The surface we set our eyes on belongs to a DUF3572 domain-containing protein from Hyphomicrobiales. The patch that the binder covered was mostly helical, a stretch of leucines and other nonpolar residues interspersed with glycines and serines and bordered by charged side chains. The binder was a miniprotein of 79 residues that laid two helices across it. Every structure and outcome here was predicted by computer, and none was tested at the bench.

The target sequence: MQSDRAESIGISALLFLAGDPQRLGRFLTLTGVGPQELRAEARSPHMLAAVLEHLLHDESLLLVFCASDGLPPEDIAPAQRLLAEMAGEIGDPEISA

The starting binder: MKKKRRRRELLRKLLRRRRRRGRREERDFYQFLDEALDIILELFFYILNHNGGNAEIAARIYRRLIKEIRRIFRRFRRQ

Backbone model:
Amino acid sequence: MQSDRAESIGISALLFLAGDPQRLGRFLTLTGVGPQELRAEARSPHMLAAVLEHLLHDESLLLVFCASDGLPPEDIAPAQRLLAEMAGEIGDPEISA
Amino acid sequence: MKKKRRRRELLRKLLRRRRRRGRREERDFYQFLDEALDIILELFFYILNHNGGNAEIAARIYRRLIKEIRRIFRRFRRQ
């Protein structure tokens, strides 16, 4: 999985949630992400990883997202993992793999 | 009123930029996407915290803006 594809999937997922204010609101409630954090870091690897993790824990919503955006459901977990790894590399380049 | 006029102008600007394709245009697109996301999220939180006609108008603008940004991003992605 390439990082640009993982980021593209993450952005698609965020926009999908935003397309339904109740879905985006539920994401914020369940994750504890604040409005200032979301606005400042909407496209950051850690935010996109959190969005995909949210979808991975809600199978019916995940399948709706994949159908609406023409994405294979099997690509979502690898994308989330790569984005989470990118977020974890911010403070320590030695753990980059 | 002023915010709504600026957001309409921002959307028109985004649509014009996608005519010029290339590596510089890709970087410019993601910068513009960041600005669009910020406006979308400002509207989202406004709608959550307000009632009445202004909130209803904001909700209609929000839904259209999200729909347009998703469409533009899908098209950009397919390049």

At the outset, the binder's first helix presented D34 to the target's R43, and D38 and E42 to the target's R39, while its F44 and F45 rested among target leucines and prolines. The second helix ran along the target from S8 to P21, and its arginines reached over to target D69. Each candidate was built on the best design so far, the current lead, and judged against it.

## Candidate 1: L41A

L41A, in the binder's first helix, scored above the starting design. The leucine had rested against target L38 and R39, and the alanine still reached both, although binder F45 lost its contact with R39. The contacts alone did not explain the gain. Perhaps space was tight here, and a methyl group fitted more comfortably than a branched side chain. This design became the current lead.

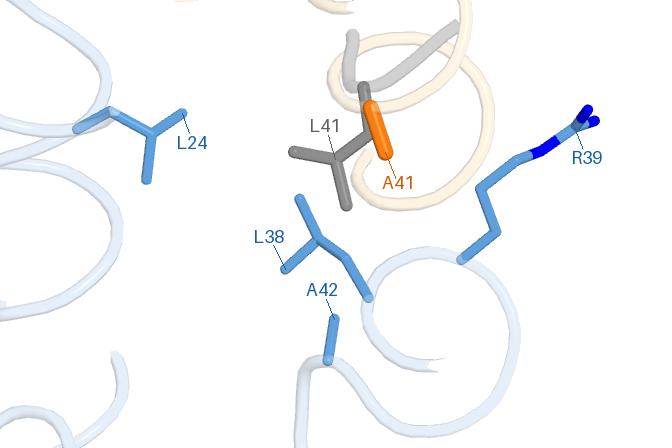
L41A beside target L24, L38, R39 and A42, with the old side chain in gray, the new one in orange and the target's residues in blue. Only one of the repeated predictions is pictured each time, with dashes for its possible hydrogen bonds; a bond that most other predictions lack is treated as absent in the text.

## Candidate 2: I66Q

Over on the second helix, I66Q scored far below the current lead. The isoleucine had lain against target A18 and G19, and with glutamine the binder could no longer be placed reliably on the target. Alanine and glycine leave a shallow surface that a nonpolar side chain can cover closely, so burying a polar amide there was probably costly. I66 stayed.

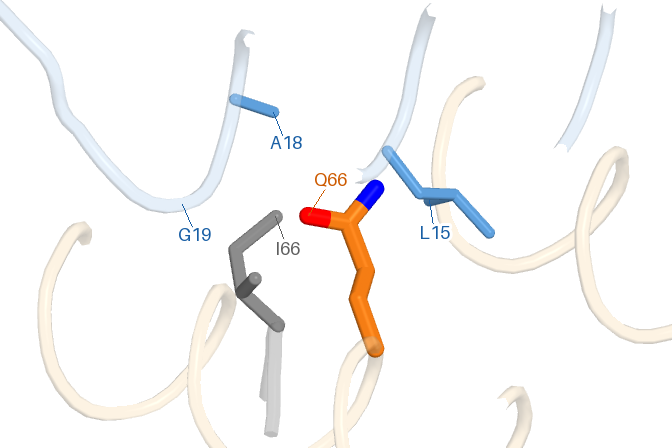
I66Q near target L15, A18 and G19, with the candidate laid onto the earlier design's pose.

## Candidate 3: F73L

With F73L, further along the second helix, the design scored far below the current lead. The phenylalanine ring had spanned target S8, I11 and L15, whereas leucine reached only I11. Binder R74 also lost its salt bridge to target D69. New contacts from binder D34 to target R43 and from binder L37 to target L15 did not make up the difference. Leucine was hydrophobic too, but it apparently could not stand in for a broad, flat ring.

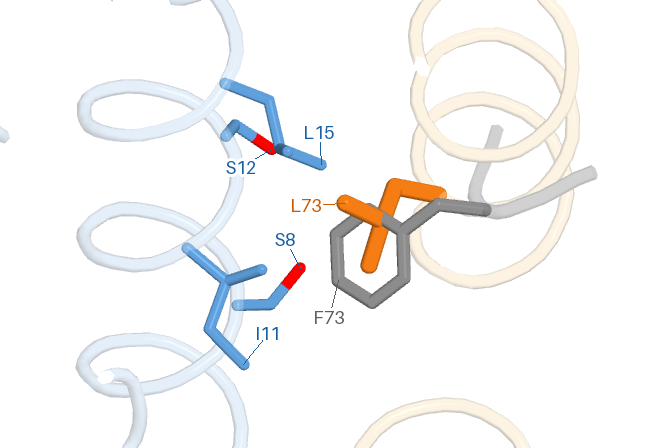
F73L with target S8, I11, S12 and L15.

## Candidate 4: F73I

F73I likewise scored far below the current lead. Isoleucine held on to target S8 and I11 but let go of L15. The changes elsewhere repeated those seen with leucine, including the broken salt bridge between binder R74 and target D69. That suggested that shape mattered at this position, beyond simply being nonpolar.

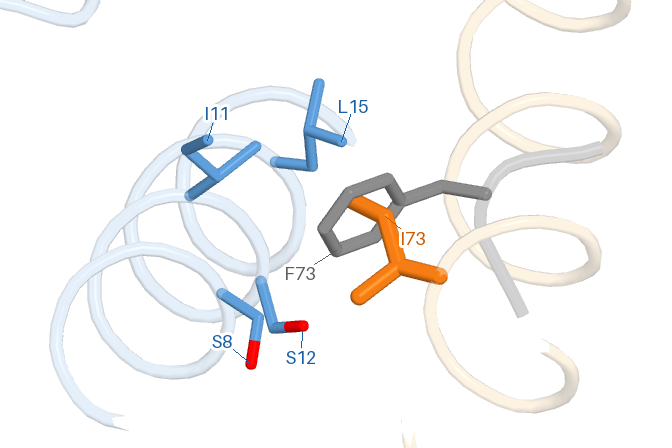
F73I facing target S8, I11, S12 and L15.

## Candidate 5: F73A

Trimming the same side chain with F73A gave a design that scored below the current lead, though by less than the branched substitutions had. Alanine gave up target S8 and I11 and only grazed L15, while binder R77 picked up a contact with target L71. Why would the smallest replacement cost the least? Its own contacts gave no answer, but the salt bridge from binder R74 survived this time, so alanine may have disturbed its surroundings less. The current lead kept F73.

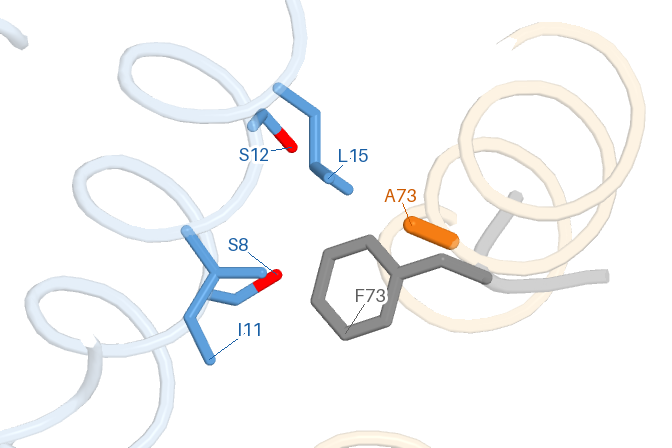
F73A alongside target S8, I11, S12 and L15.

## Candidate 6: D38S and R70Q

D38S in the first helix and R70Q in the second came together, and the pair scored above the current lead. Binder D38 had leaned on target R39 and formed a salt bridge with it, while serine hardly reached it. Binder R70 had lain across target L15 and F16 and paired with target D69. Glutamine gave up F16 and D69, stayed against L15 and added a hydrogen bond to that residue's backbone.

So the design improved while shedding salt bridges. That was chemically plausible, since exposed charge pairs compete with water and often contribute little. Neither substitution was tried alone, so neither could claim the credit, and both were carried forward.

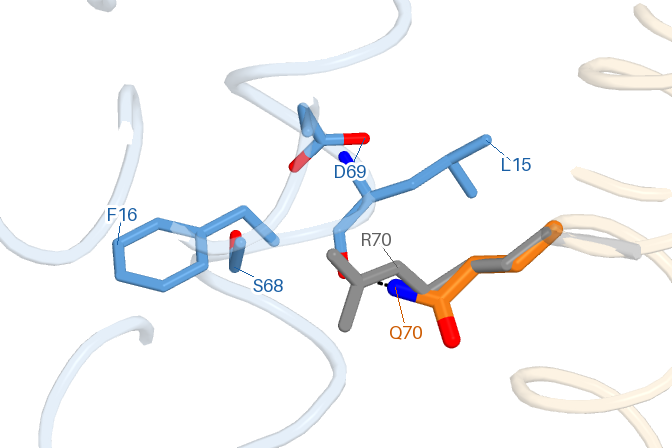
R70Q among target L15, F16, S68 and D69.

## Candidate 7: A41L

A41L put the original leucine back, and it scored below the current lead. Either side chain touched target L38 and R39. With leucine, binder F45 regained target R39, but binder L37 came away from target A42. The preference for alanine thus held in a second background, possibly because extra bulk kept the first helix from settling close to the target.

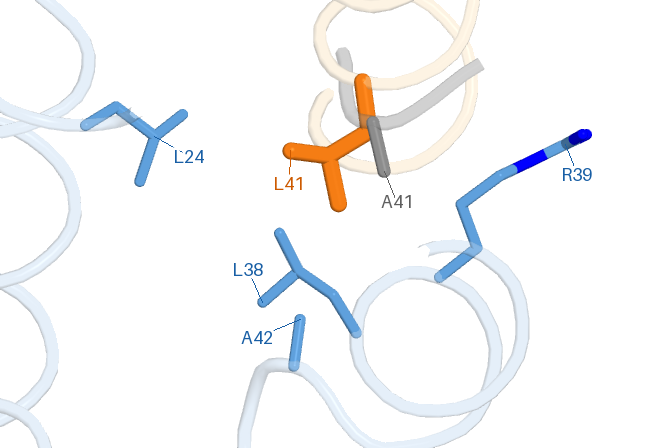
A41L next to target L24, L38, R39 and A42.

## Candidate 8: S38V

S38V scored about level with the current lead. Where serine had merely brushed target R39, valine rested against it, as a small nonpolar side chain can do along the stem of an arginine. The added contact brought no clear benefit, and serine remained.

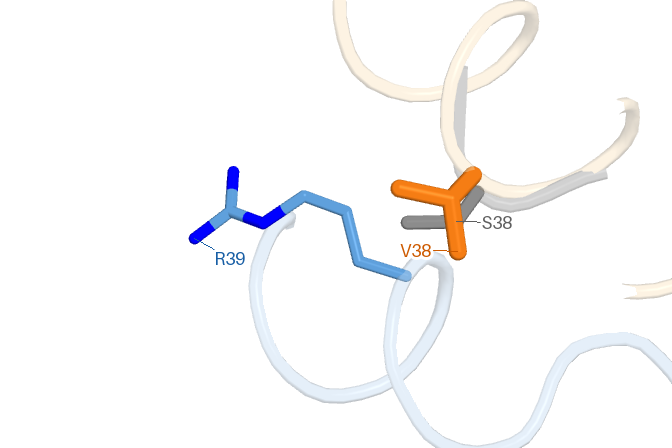
S38V beside target R39.

## Candidate 9: A41G

Removing the side chain altogether, A41G scored below the current lead. Alanine had sat snugly against target L38 and R39, which glycine scarcely touched, and binder L33 lost its contact with target R43. Glycine also tends to destabilize helices. With both leucine and glycine falling short, the likely lesson was that this spot suited a small side chain that still filled the gap, so A41 was retained.

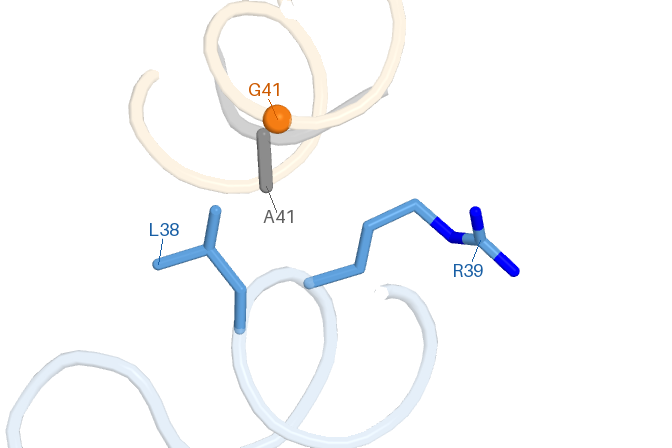
A41G opposite target L38 and R39.

## Candidate 10: Y62E

The candidate carrying Y62E, in the second helix, scored far below the current lead. Tyrosine had lain against target A18 and made a hydrogen bond to its backbone. With glutamate, no dependable arrangement of the complex emerged, so there were no new contacts to interpret. Glutamate is shorter, lacks the ring and cannot donate a side-chain hydrogen bond when charged, and any of those differences could have mattered. Y62 stayed.

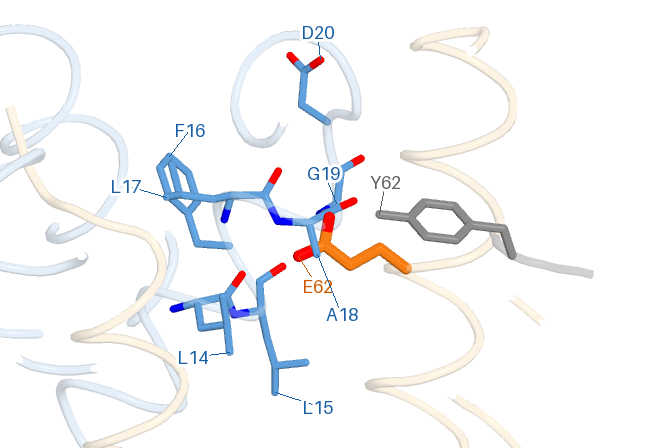
Y62E by the target stretch from L14 to D20, with the candidate laid onto the earlier design's pose.

## Candidate 11: I40D

Back in the first helix, I40D scored far below the current lead. The isoleucine had only skimmed target L15 and A18, yet with aspartate the binder's position on the target became uncertain. Such light contact could hardly account for so large a drop. More likely, a charge was poorly tolerated beside that nonpolar surface, or the isoleucine had helped hold the binder's own helices together. The substitution was dropped.

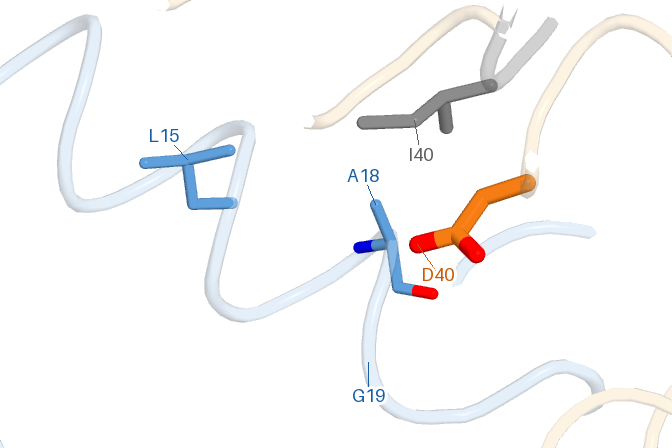
I40D near target L15, A18 and G19.

## Candidate 12: F73W

F73W scored above the current lead. Tryptophan covered target S8, I11 and L15, as phenylalanine had, and added a hydrogen bond to target S12. Nearby, binder R77 gained a salt bridge to target D69 and a hydrogen bond to its backbone. In exchange, binder L33 left target R43, and binder Q70 stopped pressing against target L15 while keeping its hydrogen bond.

Taken with leucine, isoleucine and alanine, this pointed to a site that favored an aromatic face, with the indole NH offering a partner to the neighboring target serine. The design with W73 became the current lead.

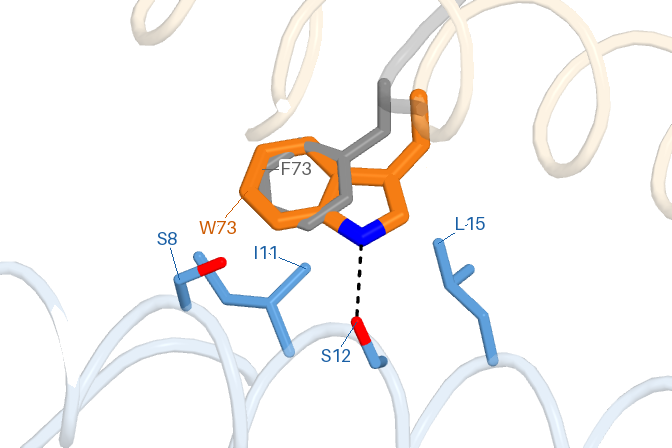
F73W with target S8, I11, S12 and L15.

## Candidate 13: Y30Q

With Y30Q in the first helix, the design scored far below the current lead. Tyrosine had lain against target R43, and glutamine made a hydrogen bond to it instead. Binder L33 and L37 also came into contact with that arginine, without rescuing the result. An aromatic ring offers arginine a broad surface and the possibility of a cation–π interaction, which was probably worth more than an exposed hydrogen bond. Y30 was kept.

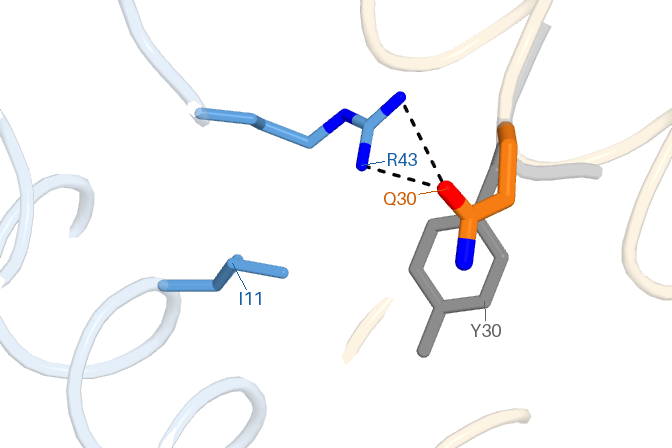
Y30Q beside target I11 and R43.

## Candidate 14: E42D

Shortening an acid in the first helix, E42D scored on a par with the current lead. Glutamate had touched target R39, by this stage without a salt bridge, and aspartate kept the contact and formed one. Pairing with this arginine's charge seemed to be worth little, and the binder kept E42.

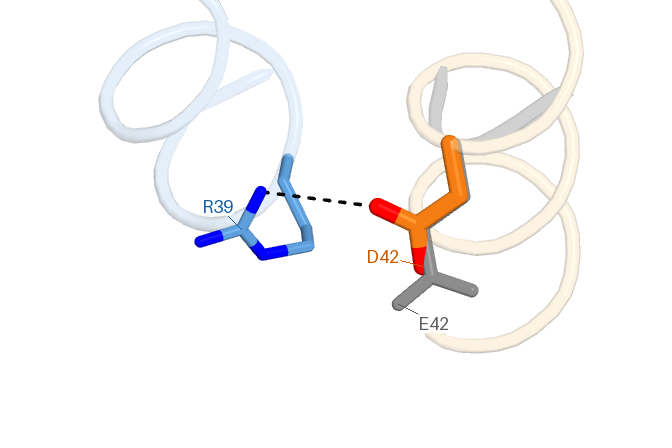
E42D next to target R39.

## Candidate 15: K2E

K2E reversed a charge near the binder's amino terminus and scored much the same as the current lead. Neither lysine nor glutamate made any lasting contact with the target, which fitted a position away from the interface. The substitution was not carried forward.

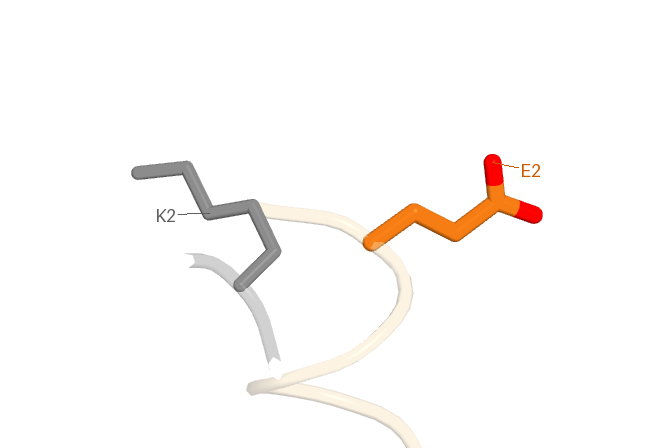
K2E with the old binder laid onto the new pose and no target residue close enough to be drawn.

## Candidate 16: I69M

I69M, in the second helix, scored neither clearly above nor clearly below the current lead. Isoleucine had rested on target L15, which methionine only brushed, while binder W73 gained close contact with target S12. These small shifts may have offset each other, with the position staying nonpolar throughout. The binder kept I69.

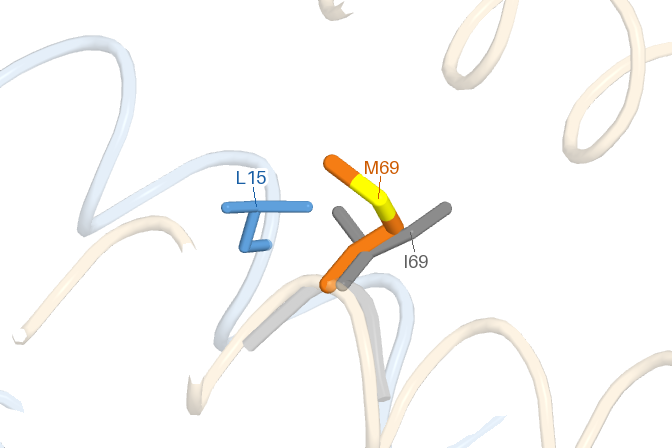
I69M alongside target L15.

## What this target wanted

The best design overall was candidate 12, which carried D38S, L41A, R70Q and F73W. It scored far above the starting design, and its interface was predicted with confidence.

Its sequence: MKKKRRRRELLRKLLRRRRRRGRREERDFYQFLDEALSIIAELFFYILNHNGGNAEIAARIYRRLIKEIQRIWRRFRRQ

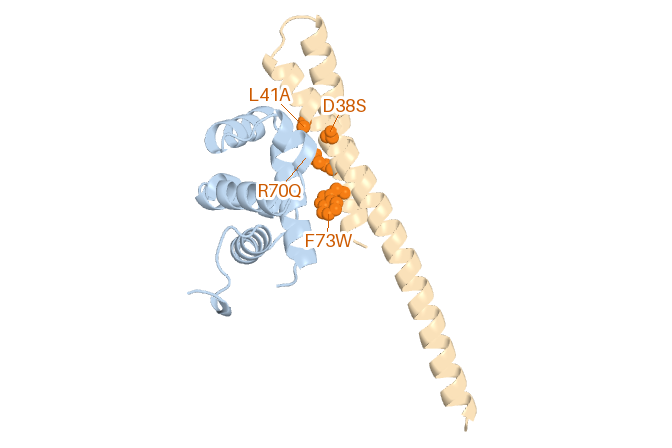
The whole final complex, with the target in pale blue, the binder in pale orange and the side chains that differ from the start as orange spheres.

On the binder's second helix, the predictions favored a large aromatic residue at position 73, best of all tryptophan, to cover target S8, I11 and L15 and hydrogen-bond to S12. They also favored tyrosine at 62 and a nonpolar isoleucine at 66, around target A18. On the first helix, they favored an aromatic ring at 30 against target R43, a nonpolar residue at 40, and alanine at 41 against target L38 and R39. Binder F44 and F45 covered the nonpolar patch around target L28, although no substitution tested them.

The neutral pair S38 and Q70 was preferred to the binder's original charged pair, and there was room for valine at 38, aspartate at 42, methionine at 69 or glutamate at 2. What the predictions argued against was an acid at binder position 40 or 62, glutamine at 30 or 66, an aliphatic side chain at 73, and either leucine or glycine at 41. Above all, they favored keeping well-fitted rings and nonpolar side chains against this surface over trading them for polar or charged ones.